# Shaping a minibinder against phosphoglycolate phosphatase

The starting design is a 68-residue minibinder with two helices joined by a long loop. It sits against a bacterial phosphoglycolate phosphatase, covering a surface loop and the helix that follows it.

Target sequence: MFRLLIFDLDGTLIDSRQDLVNAVNQARAELGLPPIPDQLIASYVGDGAPVLIRRALGPEADEQDVQRALQFFLDYYAEHKLDFTRAYPGVEEALGRLASLQMKMAVLTNKPVGISQAILEGLGLARYFFAVYGGNSFPYKKPHPIGVETLCQQAGVPPEQCLLVGDSAVDVRTARNAGVKVCGVTYGFQPETFKQEPPDWLVNSLLELADLLAASSSSR

Starting design: MPPMTPEEREEFDRELEALLREFYAARGIDMDDIDGFDFADFDPDDPLDRAEDEAARAFLRRWREKRR

Predicted structure:
């Protein structure tokens, strides 16, 4: 029975697609580059901002251009992170139901922790999470297991009672590296990556996850 | 094992931040300037990465033992 849920942010709790797309294409414009398609940018999300920018600039970009674009991206995104970003349908209701089941809940994202916290506060979701950690919270970001291991220790929960929830193979690999189970969501940015890296469960909404966990709790 | 108290979490987070600052200093990075900085991926073939991973795991073990 799970007692700790660890959520990814982008593509799992929040639909940040439009704001991320705008910030990436603003950074490209600052280097004199044309915009690239929204779906391509969405496919680059999940491995942290530097990887996102390196991918968005392509393999021929030099390190100075990468650093310049990354700075433009971060500056723009800090001011615009909540222009279009909203929780996915049903997310806030699901978190309330999971809290009523006495679930400990945390966020583990490769997004920087400061901006992640600000987004959660701005959307009124921060109160559900005893901890929020970003890509800059540990020496190594996902898929390194340190964030999950830390959260289990903080929550006083063994790994077999921990469930990671995410929208991509990064979260599946993180769960495998940490020895925890993983639930994938189908509505996020990169559910196609589950074909090669299948999670233990798939849900079409966090309300579905809450239903599954409520049923398991009552059978105990 | 019970969850950490708020006081234990604050101490844990402060000690973790100190450890992270040491790792970044070894790379010439000032942690106060890193909001949004370039995060290196873990390379298991890099001796520095392995040593830092081992130190972070030892930190977690010390905390677990401290709390019994």

The binder's first helix lays L16, L20 and F23 across target F138 and P139, while its N-terminal end gathers around target Q154. The second helix makes polar contacts with target Y140, H144 and E149. Between the helices, binder F39 and F42 rest on the same target loop, which runs from about G135 to H144.

All structures and effects described here come from a structural model and remain unverified predictions. Each round alters the current lead, meaning the best design so far.

## The helices and their connecting loop

Round 1 tries R27G, and the variant is predicted to bind worse. Binder R27, in the first helix, only grazes target Y140, yet with glycine there the model cannot place the binder reliably. So slight a contact does not explain the result, though glycine's flexibility may weaken the helix.

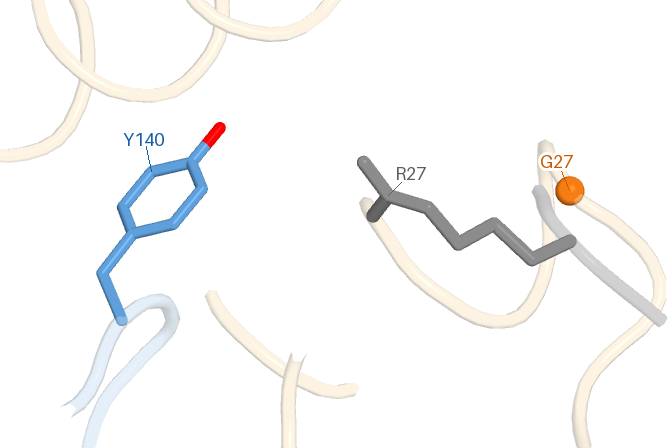
R27G beside target Y140, with the old side chain in gray, the new residue in orange and the target in blue. The close-ups each come from a single predicted structure, whose polar contacts are dashed; the text goes by what most predictions agree on, which may be fewer bonds.

With L60Y+R62E in round 2, the modelled interface deteriorates. Both changes lie in the second helix, where L60 nestles against target I146 and T150 and R62 has no consistent partner. The variant has no dependable placement. Tyrosine may be too bulky for the leucine's site, but the charge reversal could also be responsible.

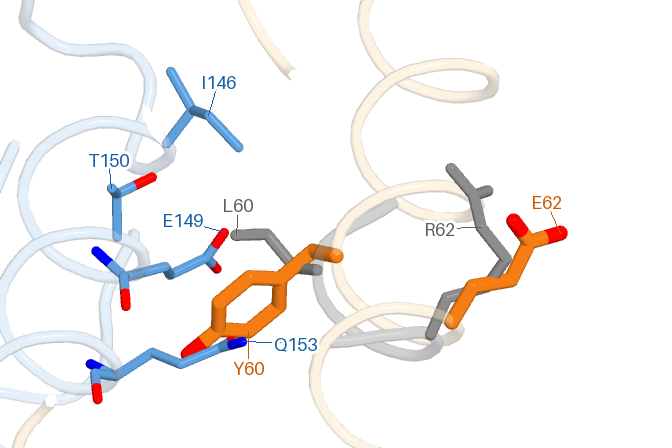
L60Y+R62E overlaid on the earlier pose, near target I146, E149, T150 and Q153.

Round 3 makes R9Y, leaving predicted binding about the same. Early in the first helix, R9 leans on target F130 and hydrogen bonds to its backbone. Tyrosine keeps that packing, also touches target Q154, and bonds to the Q154 backbone instead. This looks like an even trade, despite some added packing by binder D38 and A56, and the change is not kept.

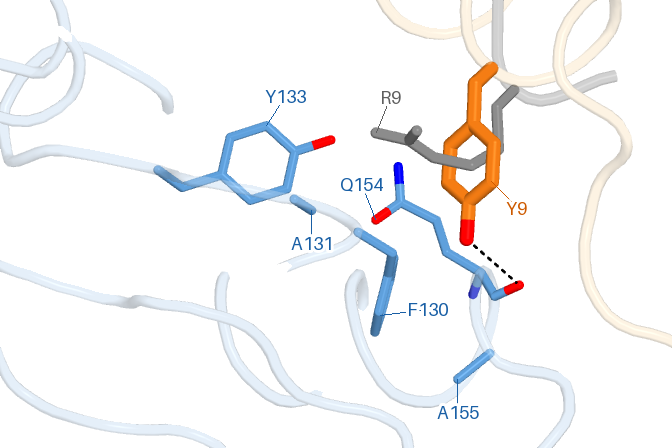
R9Y among target F130, A131, Y133, Q154 and A155.

In round 4, A40M+L60T is predicted to bind about as well as the current lead. The binder sits differently, however. Its loop residue A40 only brushes target Y140 and K141, whereas M40 lies against target L74, Y77 and P112. Binder position 60 leaves target I146, T150 and Q153 for P59. The new arrangement offers no computed advantage, so the starting design stays.

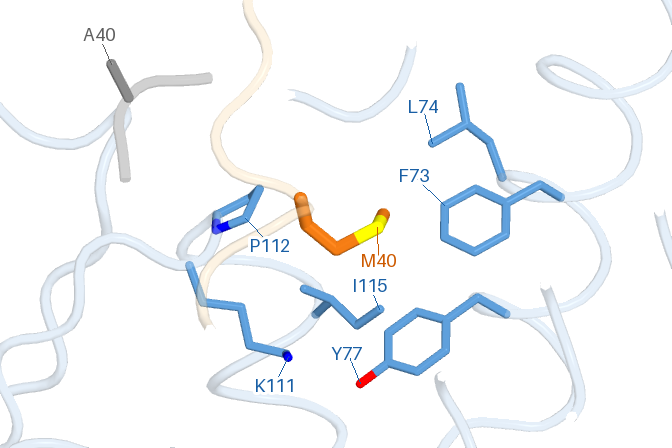
A40M near target L74, Y77 and P112, with the old binder overlaid on the new pose.

Round 5 brings M4Q+F42M, which is predicted to bind more weakly. Near the binder's N-terminus, M4 touches target Q154 and shares a backbone hydrogen bond with it, while loop residue F42 meets target Y140 and H144. No clear binding mode emerges for the variant. A flat ring may suit those aromatic neighbours better than flexible methionine, although either change could cause the loss.

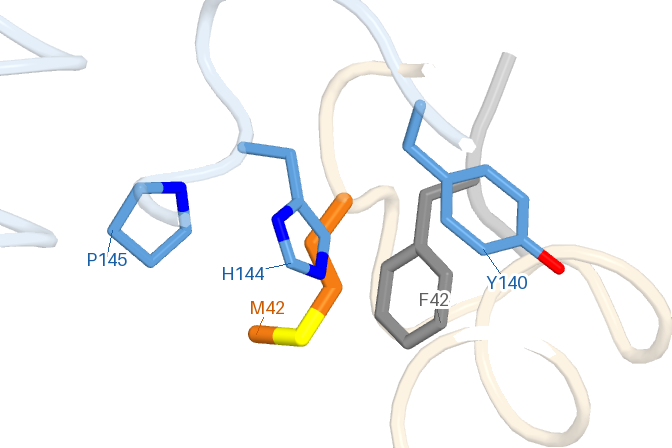
F42M superimposed on the earlier pose, beside target Y140, H144 and P145.

The modelled interface deteriorates with D35Y in round 6. Binder D35 sits in the connecting loop, just within reach of target L74, P112 and N136, and tyrosine leaves the binder's position uncertain. These faint contacts offer little explanation.

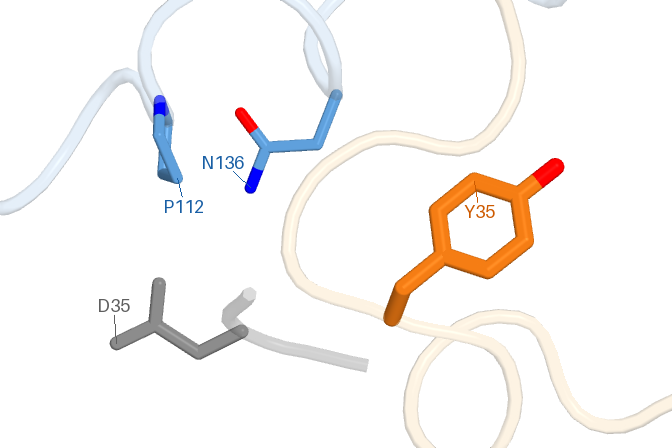
D35Y overlaid on the earlier pose, near target P112 and N136.

## Around target H144 and E149

Round 7 combines F42L+R57Y, and the pair is predicted to bind worse. Leucine removes the binder's ring beside target Y140 and H144. In the second helix, tyrosine removes the positive charge that R57 uses for a salt bridge with target E149. Either loss could explain why the model finds no convincing fit.

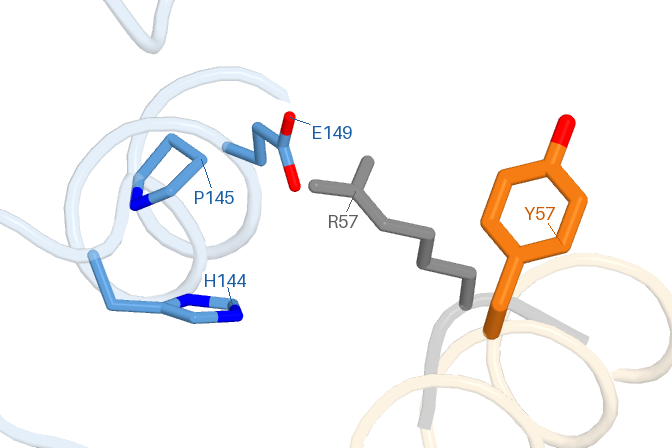
R57Y set on the earlier pose, with target H144, P145 and E149.

D53T+L60T, in round 8, is predicted to bind more weakly. In the current lead, D53 hydrogen bonds to target H144 and L60 covers target I146 and T150. Threonine has neither aspartate's charge nor leucine's nonpolar reach, and its branched shape is less comfortable in a helix. Any of these could matter, but the variant's pose is too uncertain to tell.

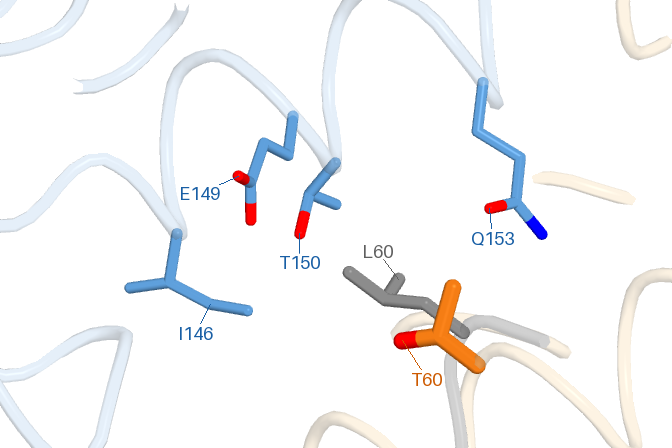
L60T overlaid on the earlier pose, beside target I146, E149, T150 and Q153.

Round 9 tests R27Y+D53Q, and the modelled interface deteriorates. The changes replace the binder arginine that skims target Y140 and the aspartate that bonds to target H144, leaving no reliable placement. Glutamine can hydrogen bond, but it is longer and neutral. Target H144 may prefer aspartate, though neither this round nor the previous one isolates that position.

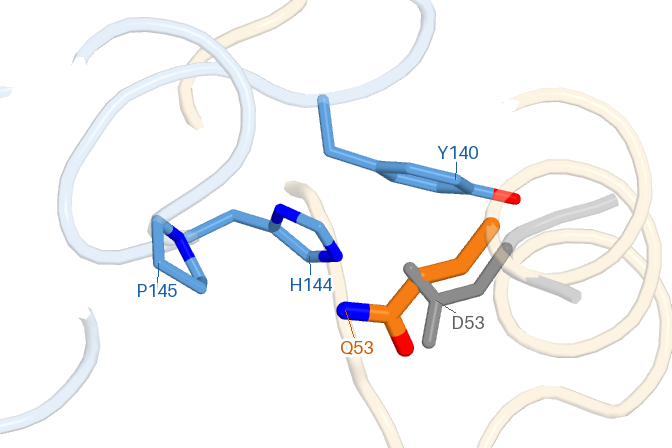
D53Q superimposed on the earlier pose, near target Y140, H144 and P145.

## The ridge at target F138, P139 and Y140

Round 10 introduces L20R+A56L, which is predicted to bind better. In the first helix, R20 preserves leucine's packing against target F138 and P139 and adds a hydrogen bond to the backbone of target N136. Arginine can do both because it has a nonpolar stem and a polar tip.

In the second helix, A56 scarcely reaches target I146, but L56 settles against P139, Y140 and I146, apparently filling spare room. Binder E52 also gains packing with target Y140, while binder L60 loses it with target T150. Either change may contribute, and both enter the current lead.

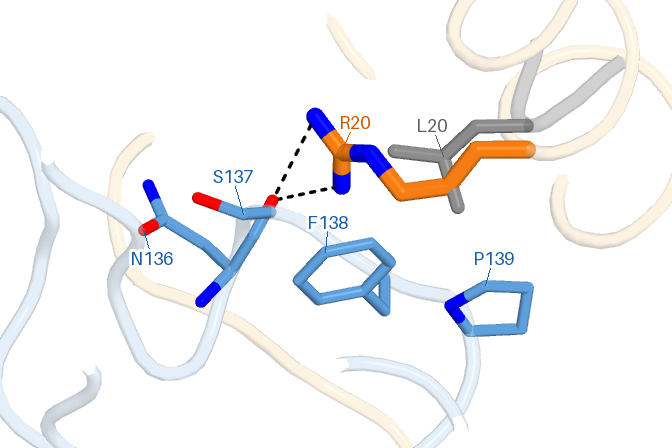
L20R with target N136, S137, F138 and P139.

F42V+E52R, in round 11, is predicted to bind far more weakly. Binder F42 and E52 both lie against target Y140, with E52 also hydrogen bonding to it. Shrinking one and reversing the other's charge plausibly disrupts the hold on this tyrosine from both sides. The model cannot settle on a pose, and the two effects cannot be separated.

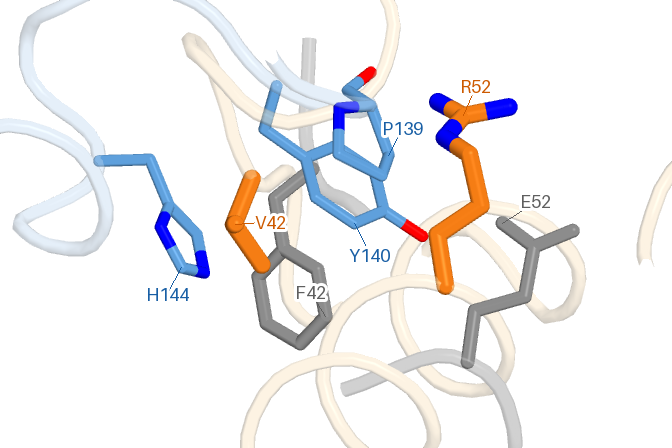
F42V+E52R overlaid on the earlier pose, around target P139, Y140 and H144.

## The target helix at T150 and Q153

With F12H in round 12, the modelled interface improves. Binder F12, in the first helix, rests on target T150. Histidine keeps that contact and adds a hydrogen bond to target Q153. A ring with polar nitrogens seems a better match for this surface of threonine and glutamine, and H12 is carried forward.

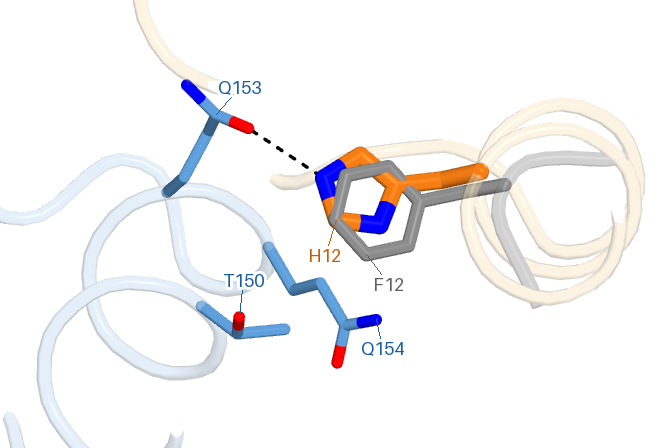
F12H beside target T150, Q153 and Q154.

## The binder's loop and the helix leading into it

Round 13 makes F39L+R64K, and the result is predicted to bind worse. Binder F39 lies against target G135 and N136, whereas leucine only skims P50, G135 and K141. Near the end of the second helix, arginine and lysine alike make just a glancing contact with target Q153. That points to the loop change as the likelier cause.

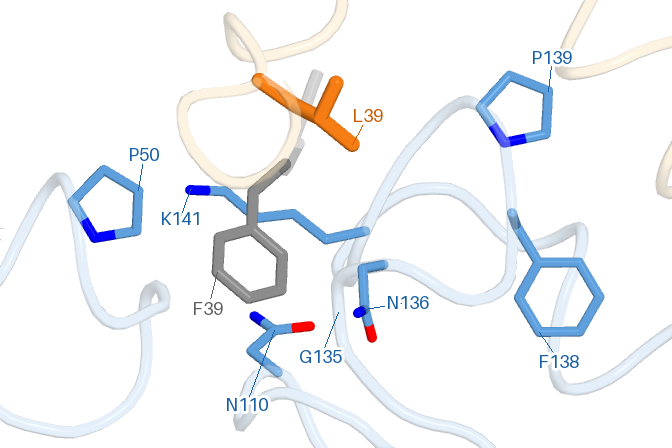
F39L among target P50, G135, N136, P139 and K141.

In round 14, F39L alone is predicted to bind more weakly. Leucine again gives up the packing on target G135 and N136, this time merely brushing P139. Binder H12 loses its contact with target T150, while binder R9 and L60 gain some packing. The loop change is therefore enough to do harm, perhaps because a broad ring covers this surface better. F39 stays.

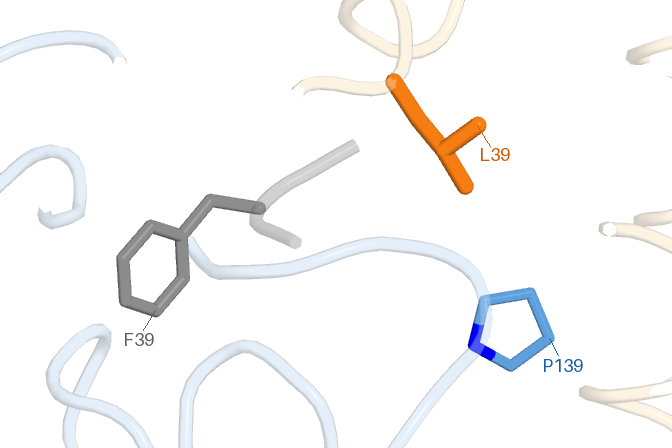
F39L near target P139, with the old binder overlaid on the new pose.

Round 15 tries R27I, and the modelled interface deteriorates sharply. Binder R27 still makes only light contact with target Y140, yet isoleucine leaves no trustworthy pose. The contacts do not account for so large an effect. Glycine and isoleucine both lack arginine's charge and favor helices less, so R27 may help support the binder's own shape.

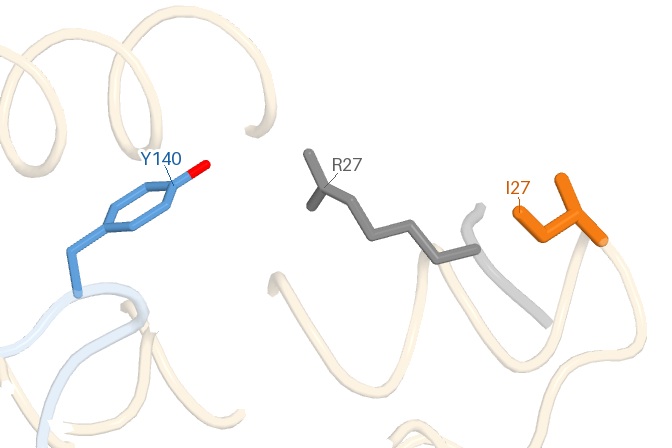
R27I set on the earlier pose, beside target Y140.

D41E, in round 16, is predicted to bind more tightly. In the binder's loop, D41 forms a salt bridge with target K141. The longer glutamate instead packs against that lysine and approaches target D47, another negative charge. This exchange would ordinarily look unfavorable, so the contacts leave the gain unexplained. E41 joins the current lead.

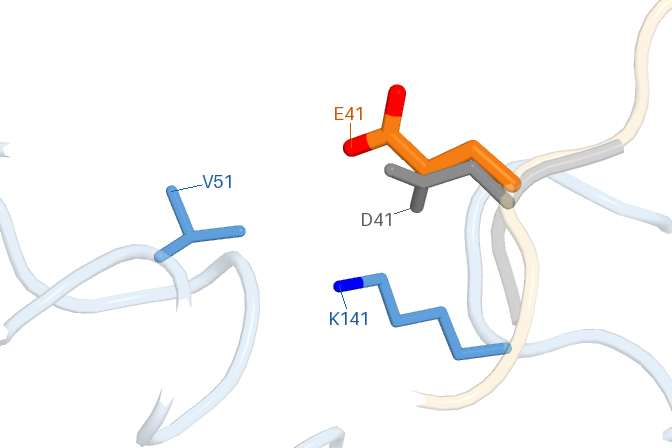
D41E with target V51 and K141.

## The helix faces over target Y133 to I146

Round 17 pairs D13M+F23V, and the modelled interface improves. Both changes are in the first helix. D13 touches target Y133 and hydrogen bonds to Y133 and Q154, while methionine trades those bonds for broader packing across Y133, S137 and F138. Its flexible, nonpolar chain plausibly suits this aromatic patch.

Binder position 23 shifts its contact from target P139 to Y140. Binder L16 gains packing with target I146 and binder L60 with target Q153, while binder R27 and E52 lose hydrogen bonds to target Y140. Both changes are kept, though their separate contributions are unknown.

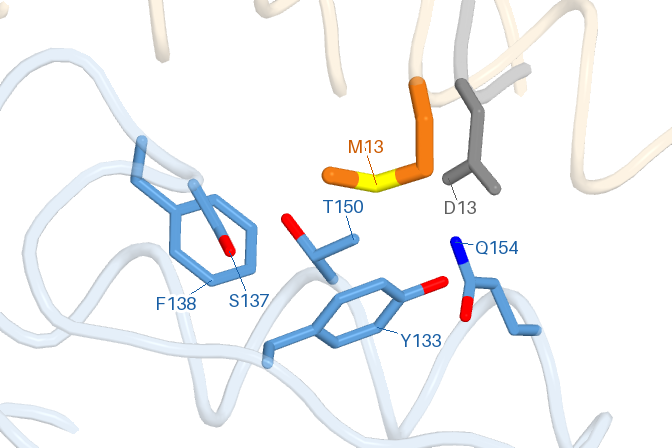
D13M among target Y133, S137, F138, T150 and Q154.

In round 18, L56G is predicted to bind far worse. Binder L56 fits against target P139, Y140 and I146, whereas glycine makes no lasting contact and may also loosen the second helix. The result supports a packing role for leucine, which remains in place.

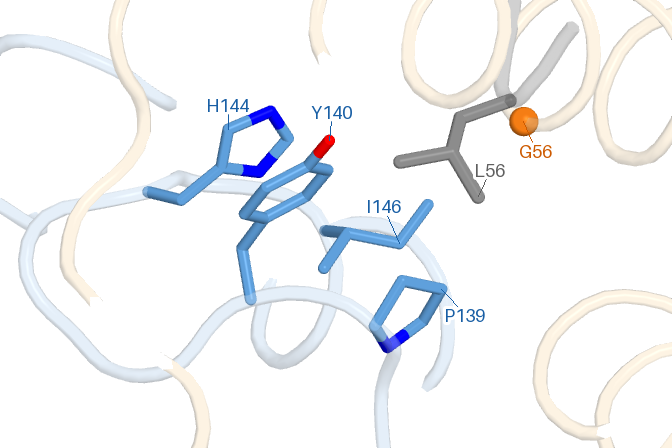
L56G beside target P139, Y140, H144 and I146.

## The interface as a whole

The best design is the one from round 17, carrying F12H+D13M+L20R+F23V+D41E+A56L. It is predicted to bind far better than the starting design, and its interface is modelled with confidence.

Final design: MPPMTPEEREEHMRELEALRREVYAARGIDMDDIDGFDFAEFDPDDPLDRAEDEALRAFLRRWREKRR

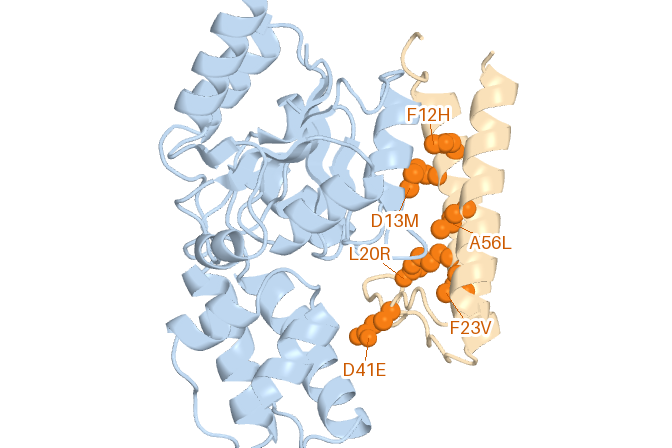
The final complex, with the target in pale blue, the binder in pale orange and side chains that differ from the start as orange spheres.

The predictions favor a binder that covers the target's F138, P139, Y140 and I146 with nonpolar side chains. Leucine at binder position 56 has the clearest support, with L16 and V23 packing nearby. Methionine at 13 extends the coverage to target Y133, and arginine at 20 combines packing with a bond to the target backbone. M13, R20 and V23 each arrive with another change, so their individual value is less certain.

Around that core, the model favors polar partners: histidine at binder position 12 for target Q153 and Q154 and, more tentatively, aspartate at 53 for target H144 and arginine at 57 for target E149. In the binder's loop, it prefers glutamate to aspartate at 41 and phenylalanine to leucine at 39, although that ring ends up against target P50.

The predictions argue against glycine at binder position 56, glycine or isoleucine at 27, and tyrosine at 35. Paired changes also suggest keeping binder F42 and E52 beside target Y140, and binder L60 against target I146. Even residues with little visible contact deserve care, since replacing them can unsettle the whole modelled complex.